The binder covers a patch on a putative pterin-4-alpha-carbinolamine dehydratase where a loop runs into a short helix, with strands lying alongside. The patch mixes charged side chains with small polar and hydrophobic ones. The binder is an antibody Fv, with a heavy chain (HC) and a light chain (LC).

The target sequence is: MSELAQERCVACRKSAPRVTSGDVAELKPQIPDWMLYEVGGIPRLERIFRFPDFKTALAFTVRVGDLAEAEEHHPMLVTEWGRVTVMWWTHAINGLHRNDFVMAAKTDQLAAEFAERSHDQMR

The starting design is: VH: QVQLQESGPGLVQPSQSLSITCTVSGFSLTSYSVHWVRQSPGKGLEWLGVIYAKGHRFYNAAFISRLSISKDNSKSQVFFKMNSLQTNDTAIYFCVRSRSKDISLDYWGQGTLVTVSA VL: DVLMTQTPLSLPVSLGDQASISCRSSQTLLSSKGEYMLEWYLQKPGQSPKLLIYKASNRFSGVPDRFSGSGSGTDFTLKISRVEAADLGVYYCFQSYDLMQTFGGGTKLEIK

In silico complex, binder last:
């Protein structure tokens, strides 16, 4: 479990600094399964999570939504049969903030807990 | 002694791919990032992208659809590939070292001129 | 993207003069760690750029103390207290605050 996953998001104003390339060098290795890339000038973190069906994918989507509400930091979510694409970036700064890395780590933890609960239910 | 040296094709025809190899010495690719920068009369210095010490990459958005950066740590080589070249891609291409934390472009290769013409 | 604007485009000097070069960014370069993510480079004719100043004011190893960088927020200055022939060339500022890194347009330091 990464230390980022235990961190709380902070309020982020339009003037908040974006993560630098040096910050990425330090933070990205803590969330190695997330892609970092830019769309329309806005960098984002993205990971695809896979599930056995649409019902399970939708349930995971709702859990990520609850996490986002609890931290007051919100993702883009794309739910399809058998997969959920989760994307983090900070709209207020049109870029990446430390919060986005925190939320990526929490999403990883949530996915691991979600998979563990599913296995227990099948026994 | 830190050194970076680019090796490229010199002349490329329009629509072809460009491949440049950067051979480094005096430091480990597992400890430093390598950036690619080009210089042209029309656009000056342009930052193209980076491969970090740990292997992840970030590209200039204008090039993301046609640019690939990779490396072989054991051979001390960084590879630059850009597809679909046009005449305005004529430039001197540099590989450049940076420290992981501070992102200072502290040592530059000598550069390799790439000319794109029919 | 962060736009970097250098002035002047050309700076004619006599050897021994003080020179001052300005760089302005379209947004603050102050990182979350309280550092200004701004560098200065010198490119002499026929050579690759060389790092002079990092984090707005720190001289890189081997750079003479006649070079000094200053500034904050969006406005940065490079000063050369006594220009020598070896200082002639094109000076570039560069920001690494944003993941999409950008250079200024350059300032050519040349003899009158």
């Amino acid at each position: 479990m990464s230390e980022l996953a235990q961190e709380r998001c902070v309020a982020c104003r339009k003037s908040a600094p974006r993560v630098t390339s040096g910050d990425v060098a330090e933070l990205k290795p803590q969330i190695p399964d997330w892609m970092l890339y830019e769309v329309g000038g806005i960098p984002r973190l993205e990971r695809i999570f896979r599930f056995p069906d649409f019902k399970t994918a939708l349930a995971f989507t709702v859990r990520v939504g609850d996490l986002a509400e609890a931290e007051e930091h919100h993702p883009m979510l794309v739910t399809e049969w058998g997969r959920v694409t989760v994307m983090w970036w900070t709209h207020a700064i049109n870029g990446l903030h430390r919060n986005d890395f925190v939320m990526a780590a929490k999403t990883d933890q949530l996915a691991a807990e979600f998979a563990e609960r599913s296995h227990d239910q099948m026994r | 002694q830190v050194q970076l040296q680019e090796s490229g094709p010199g002349l490329v025809q329009p629509s072809q791919s460009l491949s440049i190899t950067c051979t480094v010495s005096g430091f480990s690719l597992t400890s430093y990032s390598v950036h690619w920068v080009r210089q042209s009369p029309g656009k000056g210095l342009e930052w193209l992208g980076v491969i970090y010490a740990k292997g992840h990459r970030f590209y200039n958005a204008a090039f993301i659809s046609r640019l690939s950066i990779s490396k072989d740590n054991s051979k001390s080589q960084v590879f630059f590939k850009m597809n679909s070249l046009q005449t305005n891609d004529t430039a001197i291409y540099f590989c450049v070292r940076s420290r992981s934390k501070d992102i200072s472009l502290d040592y530059w290769g000598q550069g390799t001129l790439v000319t794109v013409s029919a | 993207d962060v736009l970097m604007t250098q002035t002047p485009l050309s700076l004619p000097v006599s050897l021994g003069d003080q020179a001052s070069i300005s760089c302005r960014s379209s947004q603050t370069l102050l990182s979350s760690k309280g550092e200004y993510m701004l560098e200065w480079y010198l490119q002499k004719p026929g050579q690759s750029p060389k790092l002079l100043i990092y984090k707005a004011s720190n001289r890189f190893s081997g750079v003479p103390d006649r070079f000094s960088g200053s500034g904050s927020g969006t406005d940065f200055t490079l000063k050369i207290s006594r220009v020598e022939a070896a200082d002639l060339g094109v000076y570039y500022c560069f920001q690494s605050y944003d993941l999409m890194q950008t250079f200024g347009g350059g300032t050519k330091l040349e003899i009158k």

Every structure and outcome here is computed, and none rests on a binding measurement. Numbering runs sequentially along each chain and follows no antibody scheme. Binder residues are marked HC or LC, and unmarked residues belong to the target. The loop spans Pro17 to Thr20, the helix runs from Ser21 to Pro29, and the strands supply Leu36, Tyr37, Glu38 and Pro43. Each round mutates the baseline, meaning the best design so far.

In the starting design, LC Lys33 in CDR-L1 only grazes Asp23 and Glu26, while LC Asp98 in CDR-L3 forms a salt bridge with Arg18. How would LC Lys33His together with LC Asp98Thr change the interaction with the target? It is predicted to weaken it greatly, and the variant has no reliable placement on the target. Each mutation removes a charge that complements the surface opposite, which may explain the loss, though their shares cannot be separated.

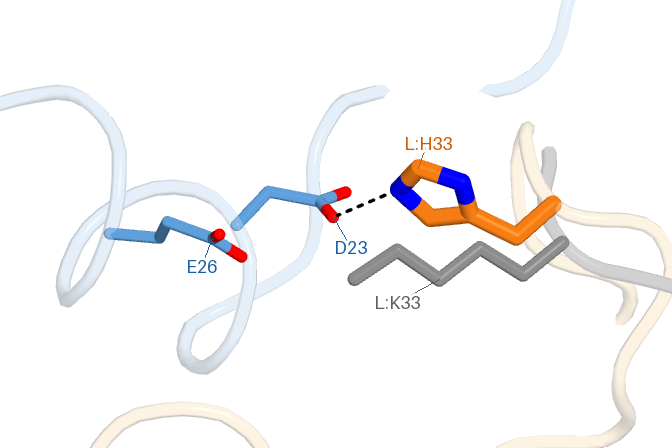
LC Lys33His beside target Asp23 and Glu26, with the old side chain gray, the new one orange and the target's residues blue. Dashes in these pictures mark polar contacts in a single prediction; the text counts only contacts that most of the models share.

HC Phe58 in CDR-H2 lies against Leu36, Tyr37 and Glu38. How does the HC Phe58Ser variant compare with the baseline in affinity? It is predicted to fall far short, with no dependable bound arrangement. Serine is small and polar, so it probably cannot cover the strand surface as the aromatic ring does.

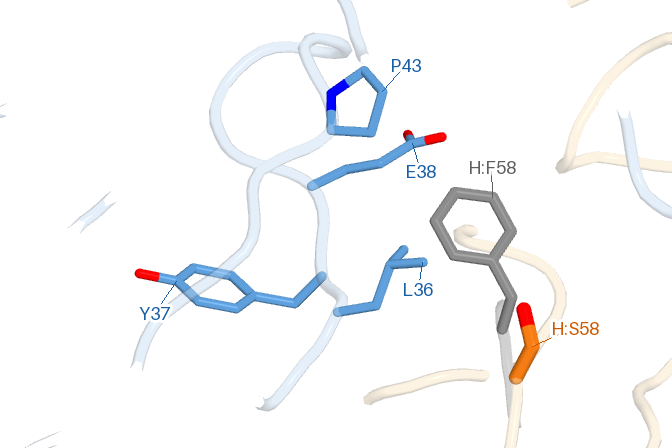
HC Phe58Ser with target Leu36, Tyr37, Glu38 and Pro43.

HC His56 in CDR-H2 rests against Lys28 and Pro29 at the end of the helix, and HC Ile103 in CDR-H3 against Ser21 and Gly22 at its start. Is binding preserved, improved or reduced following HC His56Asp and HC Ile103Asp? Improved, by prediction, and the pair becomes part of the baseline. HC Asp56 gives up the Pro29 contact but forms a salt bridge with Lys28. HC Asp103 stays against Ser21 and hydrogen bonds to the Gly22 backbone. Both look chemically apt, since the first turn of a helix exposes backbone NH groups that welcome a carboxylate, but neither can be credited alone.

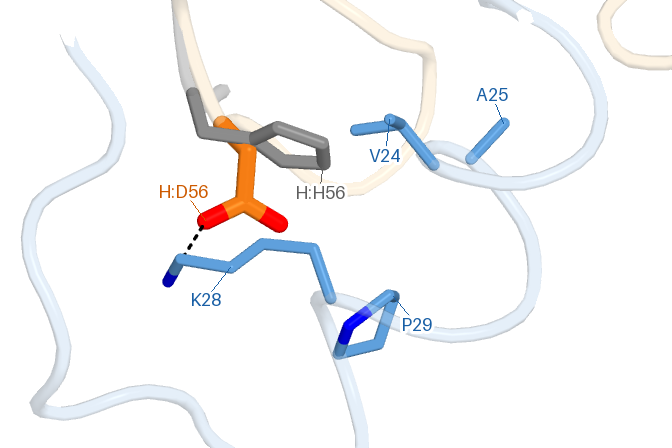
HC His56Asp near target Val24, Ala25, Lys28 and Pro29.

HC Tyr52 in CDR-H2 hydrogen bonds to Ser21 and covers Ser21, Val24 and Ala25, while HC Asp103 holds the start of the helix. Would HC Tyr52Trp with HC Asp103Glu leave the binder binding any differently? Yes, more strongly in the model, and both are carried forward. HC Trp52 keeps the tyrosine's contacts and reaches Leu36. HC Glu103 keeps the backbone hydrogen bond and now also lies against Gly22. The added reach of one or both plausibly outweighs the contacts lost elsewhere, between HC Phe58 and Glu38 and between LC Leu99 and Thr20 and Pro43.

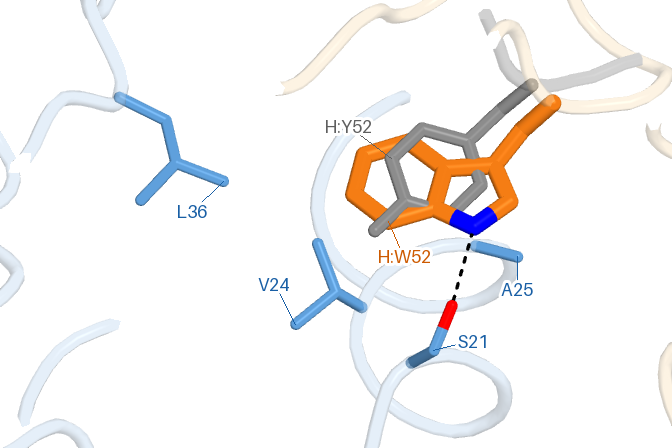
HC Tyr52Trp with target Ser21, Val24, Ala25 and Leu36.

LC Ser32 in CDR-L1 touches Pro17, and LC Leu99 in CDR-L3 nestles against Ser21, Val24 and Leu36. Is the combination of LC Ser32Thr and LC Leu99Gly deleterious to binding? Yes, it is predicted to be severely so, and no convincing complex emerges. Glycine removes a hydrophobic side chain from between helix and strand and makes the loop more flexible. That seems the likelier cause, although the threonine may contribute.

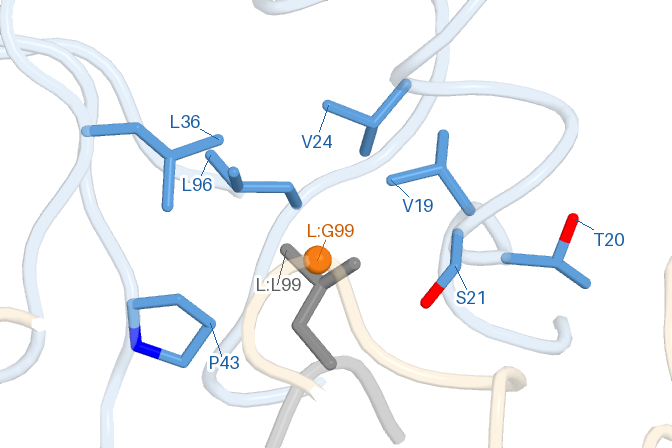
LC Leu99Gly with target residues including Val19, Ser21, Val24, Leu36 and Pro43.

In CDR-L3, LC Ser96 makes no lasting contact with the target, and LC Met100 leans on Glu38. Does LC Ser96Gly with LC Met100Pro reduce affinity? Yes, the predicted reduction is large, and the binder's position becomes uncertain. Glycine loosens a backbone and proline constrains it, so the pair may distort the loop that presents LC Asp98 and LC Leu99.

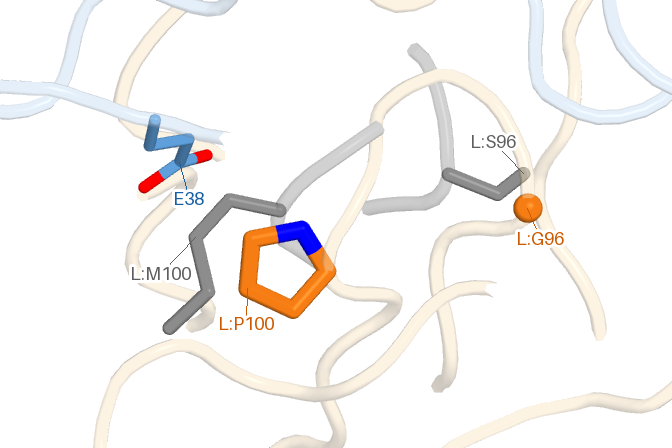
LC Ser96Gly and LC Met100Pro with target Glu38.

HC Asp56 lies against Lys28 and pairs with its charge. How would HC Asp56Lys change the interaction? It is expected to weaken it sharply, leaving no trustworthy bound structure. The mutation replaces a salt bridge with neighbouring positive charges, so repulsion from Lys28 is the natural inference.

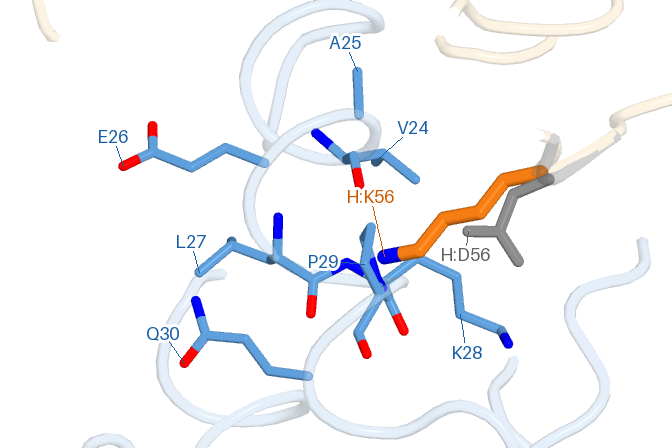
HC Asp56Lys, laid onto the earlier design's pose, beside the target helix around Lys28.

The baseline still has HC Asp56 paired with Lys28 and LC Leu99 against Ser21, Val24 and Leu36. How does a variant with HC Asp56Gly and LC Leu99Phe compare in affinity? It falls well short in the prediction, without a settled binding geometry. Glycine cannot make the salt bridge, and a rigid phenyl ring may not fit where leucine does. Either could account for the result.

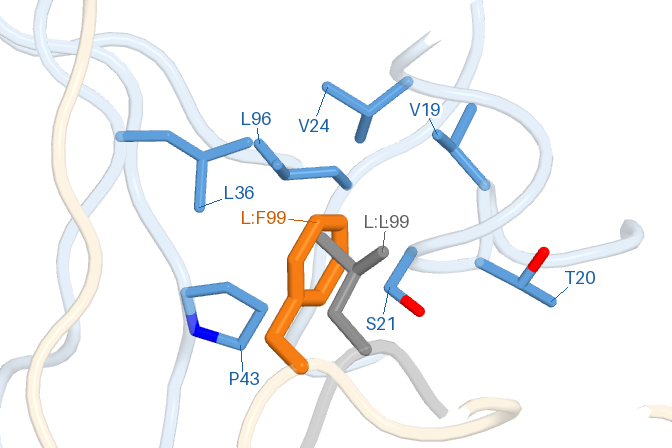
LC Leu99Phe with target residues including Val19, Ser21, Val24, Leu36 and Pro43.

LC Ser31 in CDR-L1 brushes Pro17 and Thr20. LC Asp98 forms its salt bridge with Arg18 but also sits near the like charge of Glu38. Is binding preserved, improved or reduced following LC Ser31Gly and LC Asp98Tyr? The model has it reduced. LC Gly31 makes no persistent contact, and LC Tyr98 lies against Arg18 without pairing with its charge. Some contacts appear elsewhere, but HC Glu103 loses its hydrogen bond to Gly22. The salt bridge may be worth more than relief from Glu38, though the glycine clouds that reading.

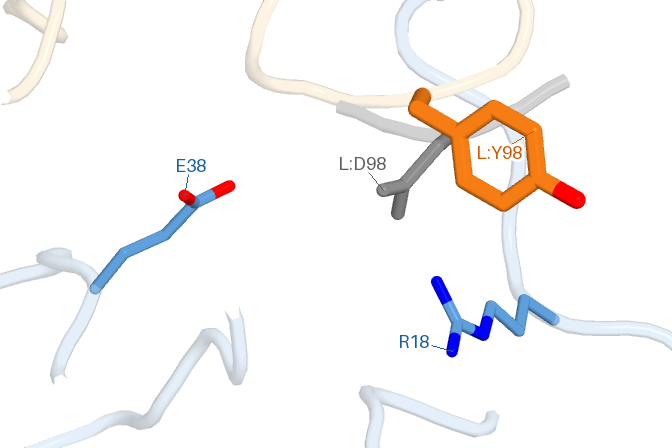
LC Asp98Tyr with target Arg18 and Glu38.

LC Leu99 remains against Ser21, Val24 and Leu36. Would LC Leu99Gln alone leave the binder binding any differently? Yes, it is predicted to bind much more weakly, and no credible placement is found. Glutamine is close to leucine in size but ends in a polar amide, which suggests that this site needs hydrophobic character as well as bulk.

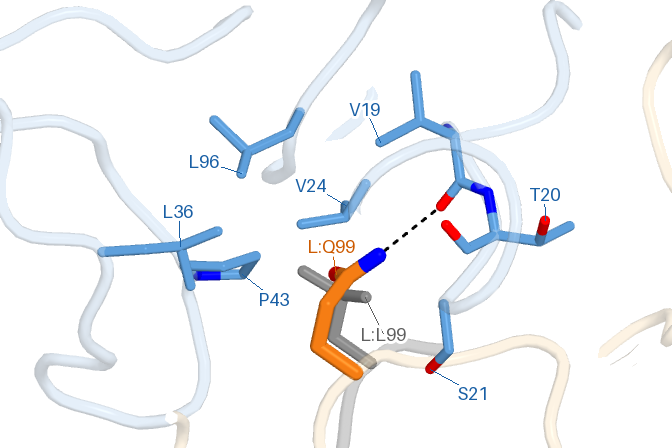
LC Leu99Gln with target residues including Val19, Ser21, Val24, Leu36 and Pro43.

LC Tyr97 in CDR-L3 covers Pro17 and Arg18 and hydrogen bonds to the Arg18 backbone. Is LC Tyr97Ser deleterious to binding? No, it is computed to be advantageous, and it joins the baseline. LC Ser97 only skims Arg18, Val19 and Thr20, so its own contacts do not explain the gain. Elsewhere, LC Lys33 forms salt bridges with Asp23 and Glu26, HC Phe58 trades Tyr37 for Glu38, and LC Asp1 no longer sits close to the like charge of Glu38. Removing the ring may let the binder settle into a better electrostatic fit.

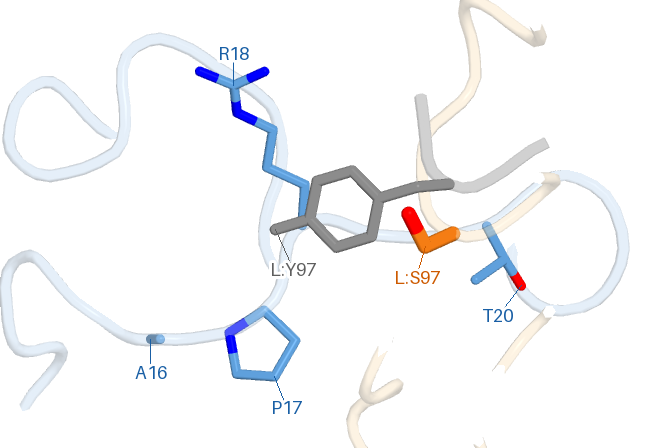
LC Tyr97Ser with target Ala16, Pro17, Arg18 and Thr20.

In this baseline, LC Leu30 in CDR-L1 lightly touches Pro17, and LC Leu99 sits against Val19, Val24 and Pro43. Does LC Leu30Tyr with LC Leu99Gln reduce affinity? Yes, the modelled drop is large. LC Tyr30 makes fuller contact with Pro17, and LC Gln99 touches Val24 and hydrogen bonds to the Val19 backbone. However, HC Phe58 comes away from Glu38 and Pro43, and LC Lys33 loses its bridge to Glu26. Given the earlier result with glutamine alone, new hydrogen bonds probably cannot replace the leucine's hydrophobic fit.

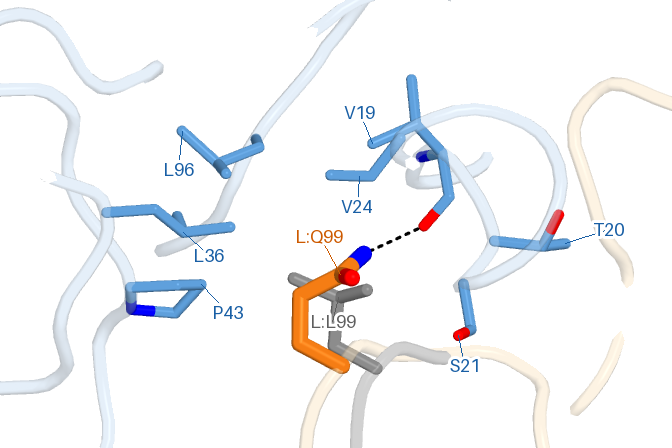
LC Leu99Gln with target residues including Val19, Val24 and Pro43.

HC Trp52 hydrogen bonds to the side chain and backbone of Ser21 and spreads over Ser21, Val24, Ala25 and Leu36. LC Leu30 still just reaches Pro17. How would HC Trp52Ser with LC Leu30Phe change the interaction? It is predicted to weaken it greatly. HC Ser52 has no stable contact, while LC Phe30 touches Pro17 as lightly as leucine does. HC Phe58 picks up Ser21 and Val24, and HC Asp56 loses Lys28. Losing the large ring likely unseats CDR-H2, although that mutation is not tested alone.

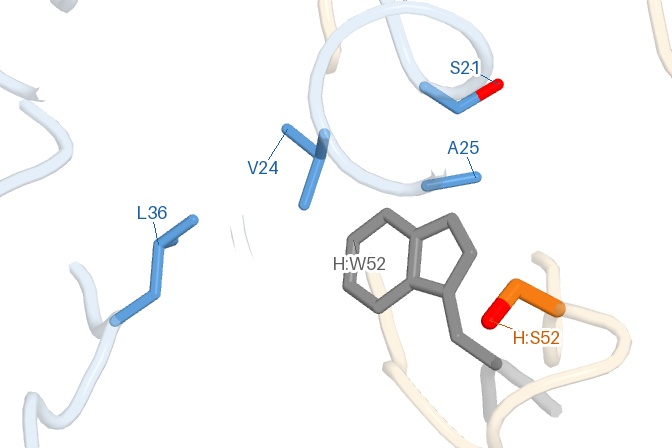
HC Trp52Ser with target Ser21, Val24, Ala25 and Leu36.

HC Phe58 now contacts Glu38 and Pro43, and LC Ser96 grazes Thr20. How does the variant with HC Phe58Trp and LC Ser96His compare in affinity? It is predicted to outperform the baseline and takes its place. HC Trp58 spans Leu36, Tyr37, Glu38 and Pro43, while LC His96 still only grazes Thr20. Framework residue HC Ile64 gains contact with Glu38, though HC Glu103 loses its hydrogen bonds to Thr20 and Gly22. Broader coverage of the strands is a plausible cause and agrees with the serine result at HC 58, but the histidine may share the credit.

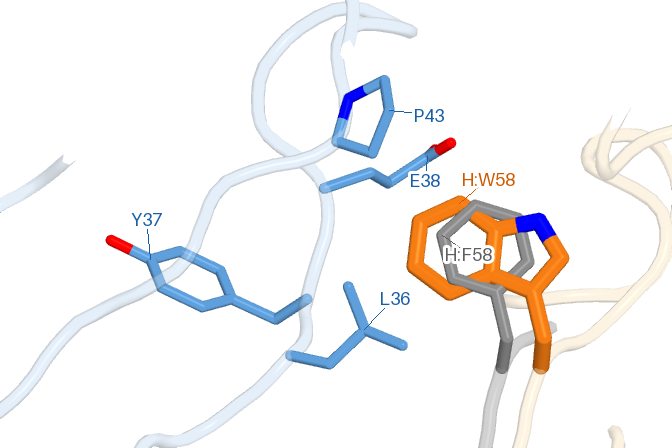
HC Phe58Trp with target Leu36, Tyr37, Glu38 and Pro43.

LC Leu30 keeps its faint contact with Pro17, and LC Asp98 its salt bridge with Arg18. Is binding preserved, improved or reduced following LC Leu30Asn and LC Asp98Leu? Reduced, according to the prediction. LC Asn30 remains marginal, and LC Leu98 merely rests against Arg18. LC Lys33 also loses its bridge to Asp23. As with tyrosine at LC 98, neutral contact seems a poor substitute for charge pairing, though again a second mutation is present.

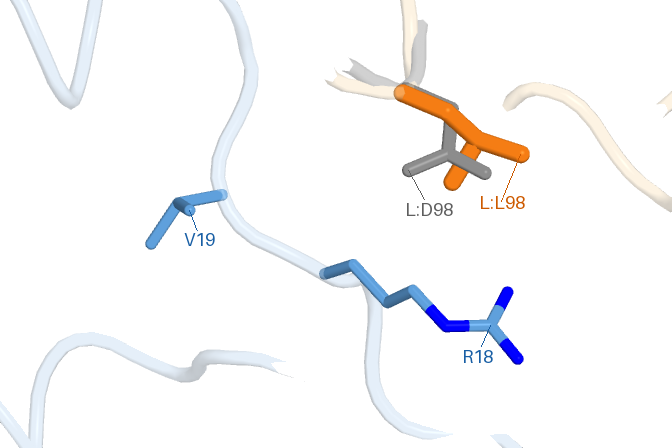
LC Asp98Leu with target Arg18 and Val19.

HC Asp56 is paired with Lys28, and LC Ser31 brushes Pro17 and Thr20. Would HC Asp56Glu with LC Ser31Asp leave the binder binding any differently? Yes, more weakly in the model. HC Glu56 retains the salt bridge and LC Asp31 the same light contacts, so neither directly explains the decline. LC Lys33, however, loses its bridges to Asp23 and Glu26. The new acid nearby might compete for that lysine, or the longer glutamate might shift the binder.

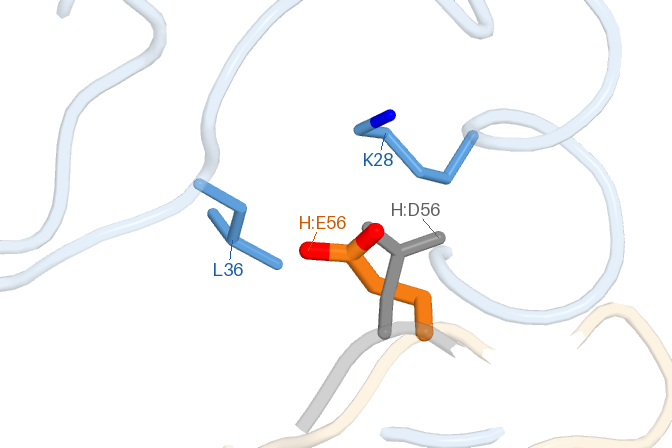
HC Asp56Glu with target Lys28 and Leu36.

The best design overall is therefore the baseline formed by adding HC Phe58Trp and LC Ser96His. Relative to the start, it carries HC Tyr52Trp, HC His56Asp, HC Phe58Trp, HC Ile103Glu, LC Ser96His and LC Tyr97Ser. It is predicted to bind far better than the starting design, and its interface is modelled with confidence.

Its sequence is: VH: QVQLQESGPGLVQPSQSLSITCTVSGFSLTSYSVHWVRQSPGKGLEWLGVIWAKGDRWYNAAFISRLSISKDNSKSQVFFKMNSLQTNDTAIYFCVRSRSKDESLDYWGQGTLVTVSA VL: DVLMTQTPLSLPVSLGDQASISCRSSQTLLSSKGEYMLEWYLQKPGQSPKLLIYKASNRFSGVPDRFSGSGSGTDFTLKISRVEAADLGVYYCFQHSDLMQTFGGGTKLEIK

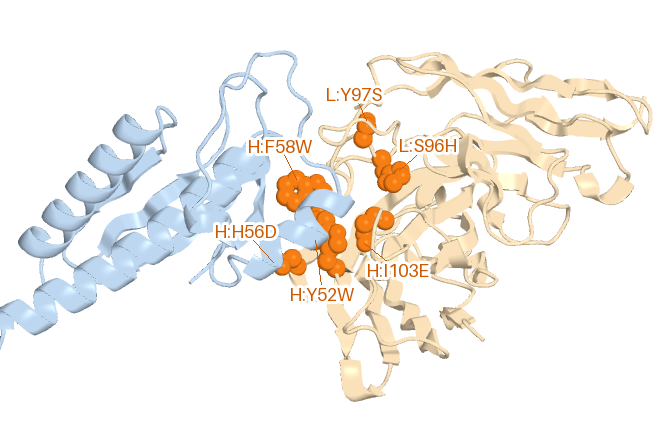
The whole final complex, with the target pale blue, the binder pale orange and the side chains that differ from the start shown as orange spheres.

On this target, the predictions favor a hydrophobic core with complementary charges around it. The core has large aromatics at HC 52, over Ser21, Val24, Ala25 and Leu36, and at HC 58, over the strands. Tryptophan serves best at both, although each arrives with another mutation. Leucine at LC 99, near Val19 and Pro43, completes it. Around the core, the predictions favor aspartate at HC 56 for Lys28, aspartate at LC 98 for Arg18, lysine at LC 33 for Asp23 and Glu26, and glutamate at HC 103 by Ser21 and Gly22. At LC 97, a small serine is preferred to tyrosine, despite making less contact.

The predictions argue against shrinking the aromatics, placing a positive charge opposite Lys28, or making LC 99 polar. On the weaker evidence of paired mutations, they also discourage glycine or phenylalanine at LC 99, neutral residues at LC 98, an acid at LC 31, and glycine or proline substitutions in CDR-L3.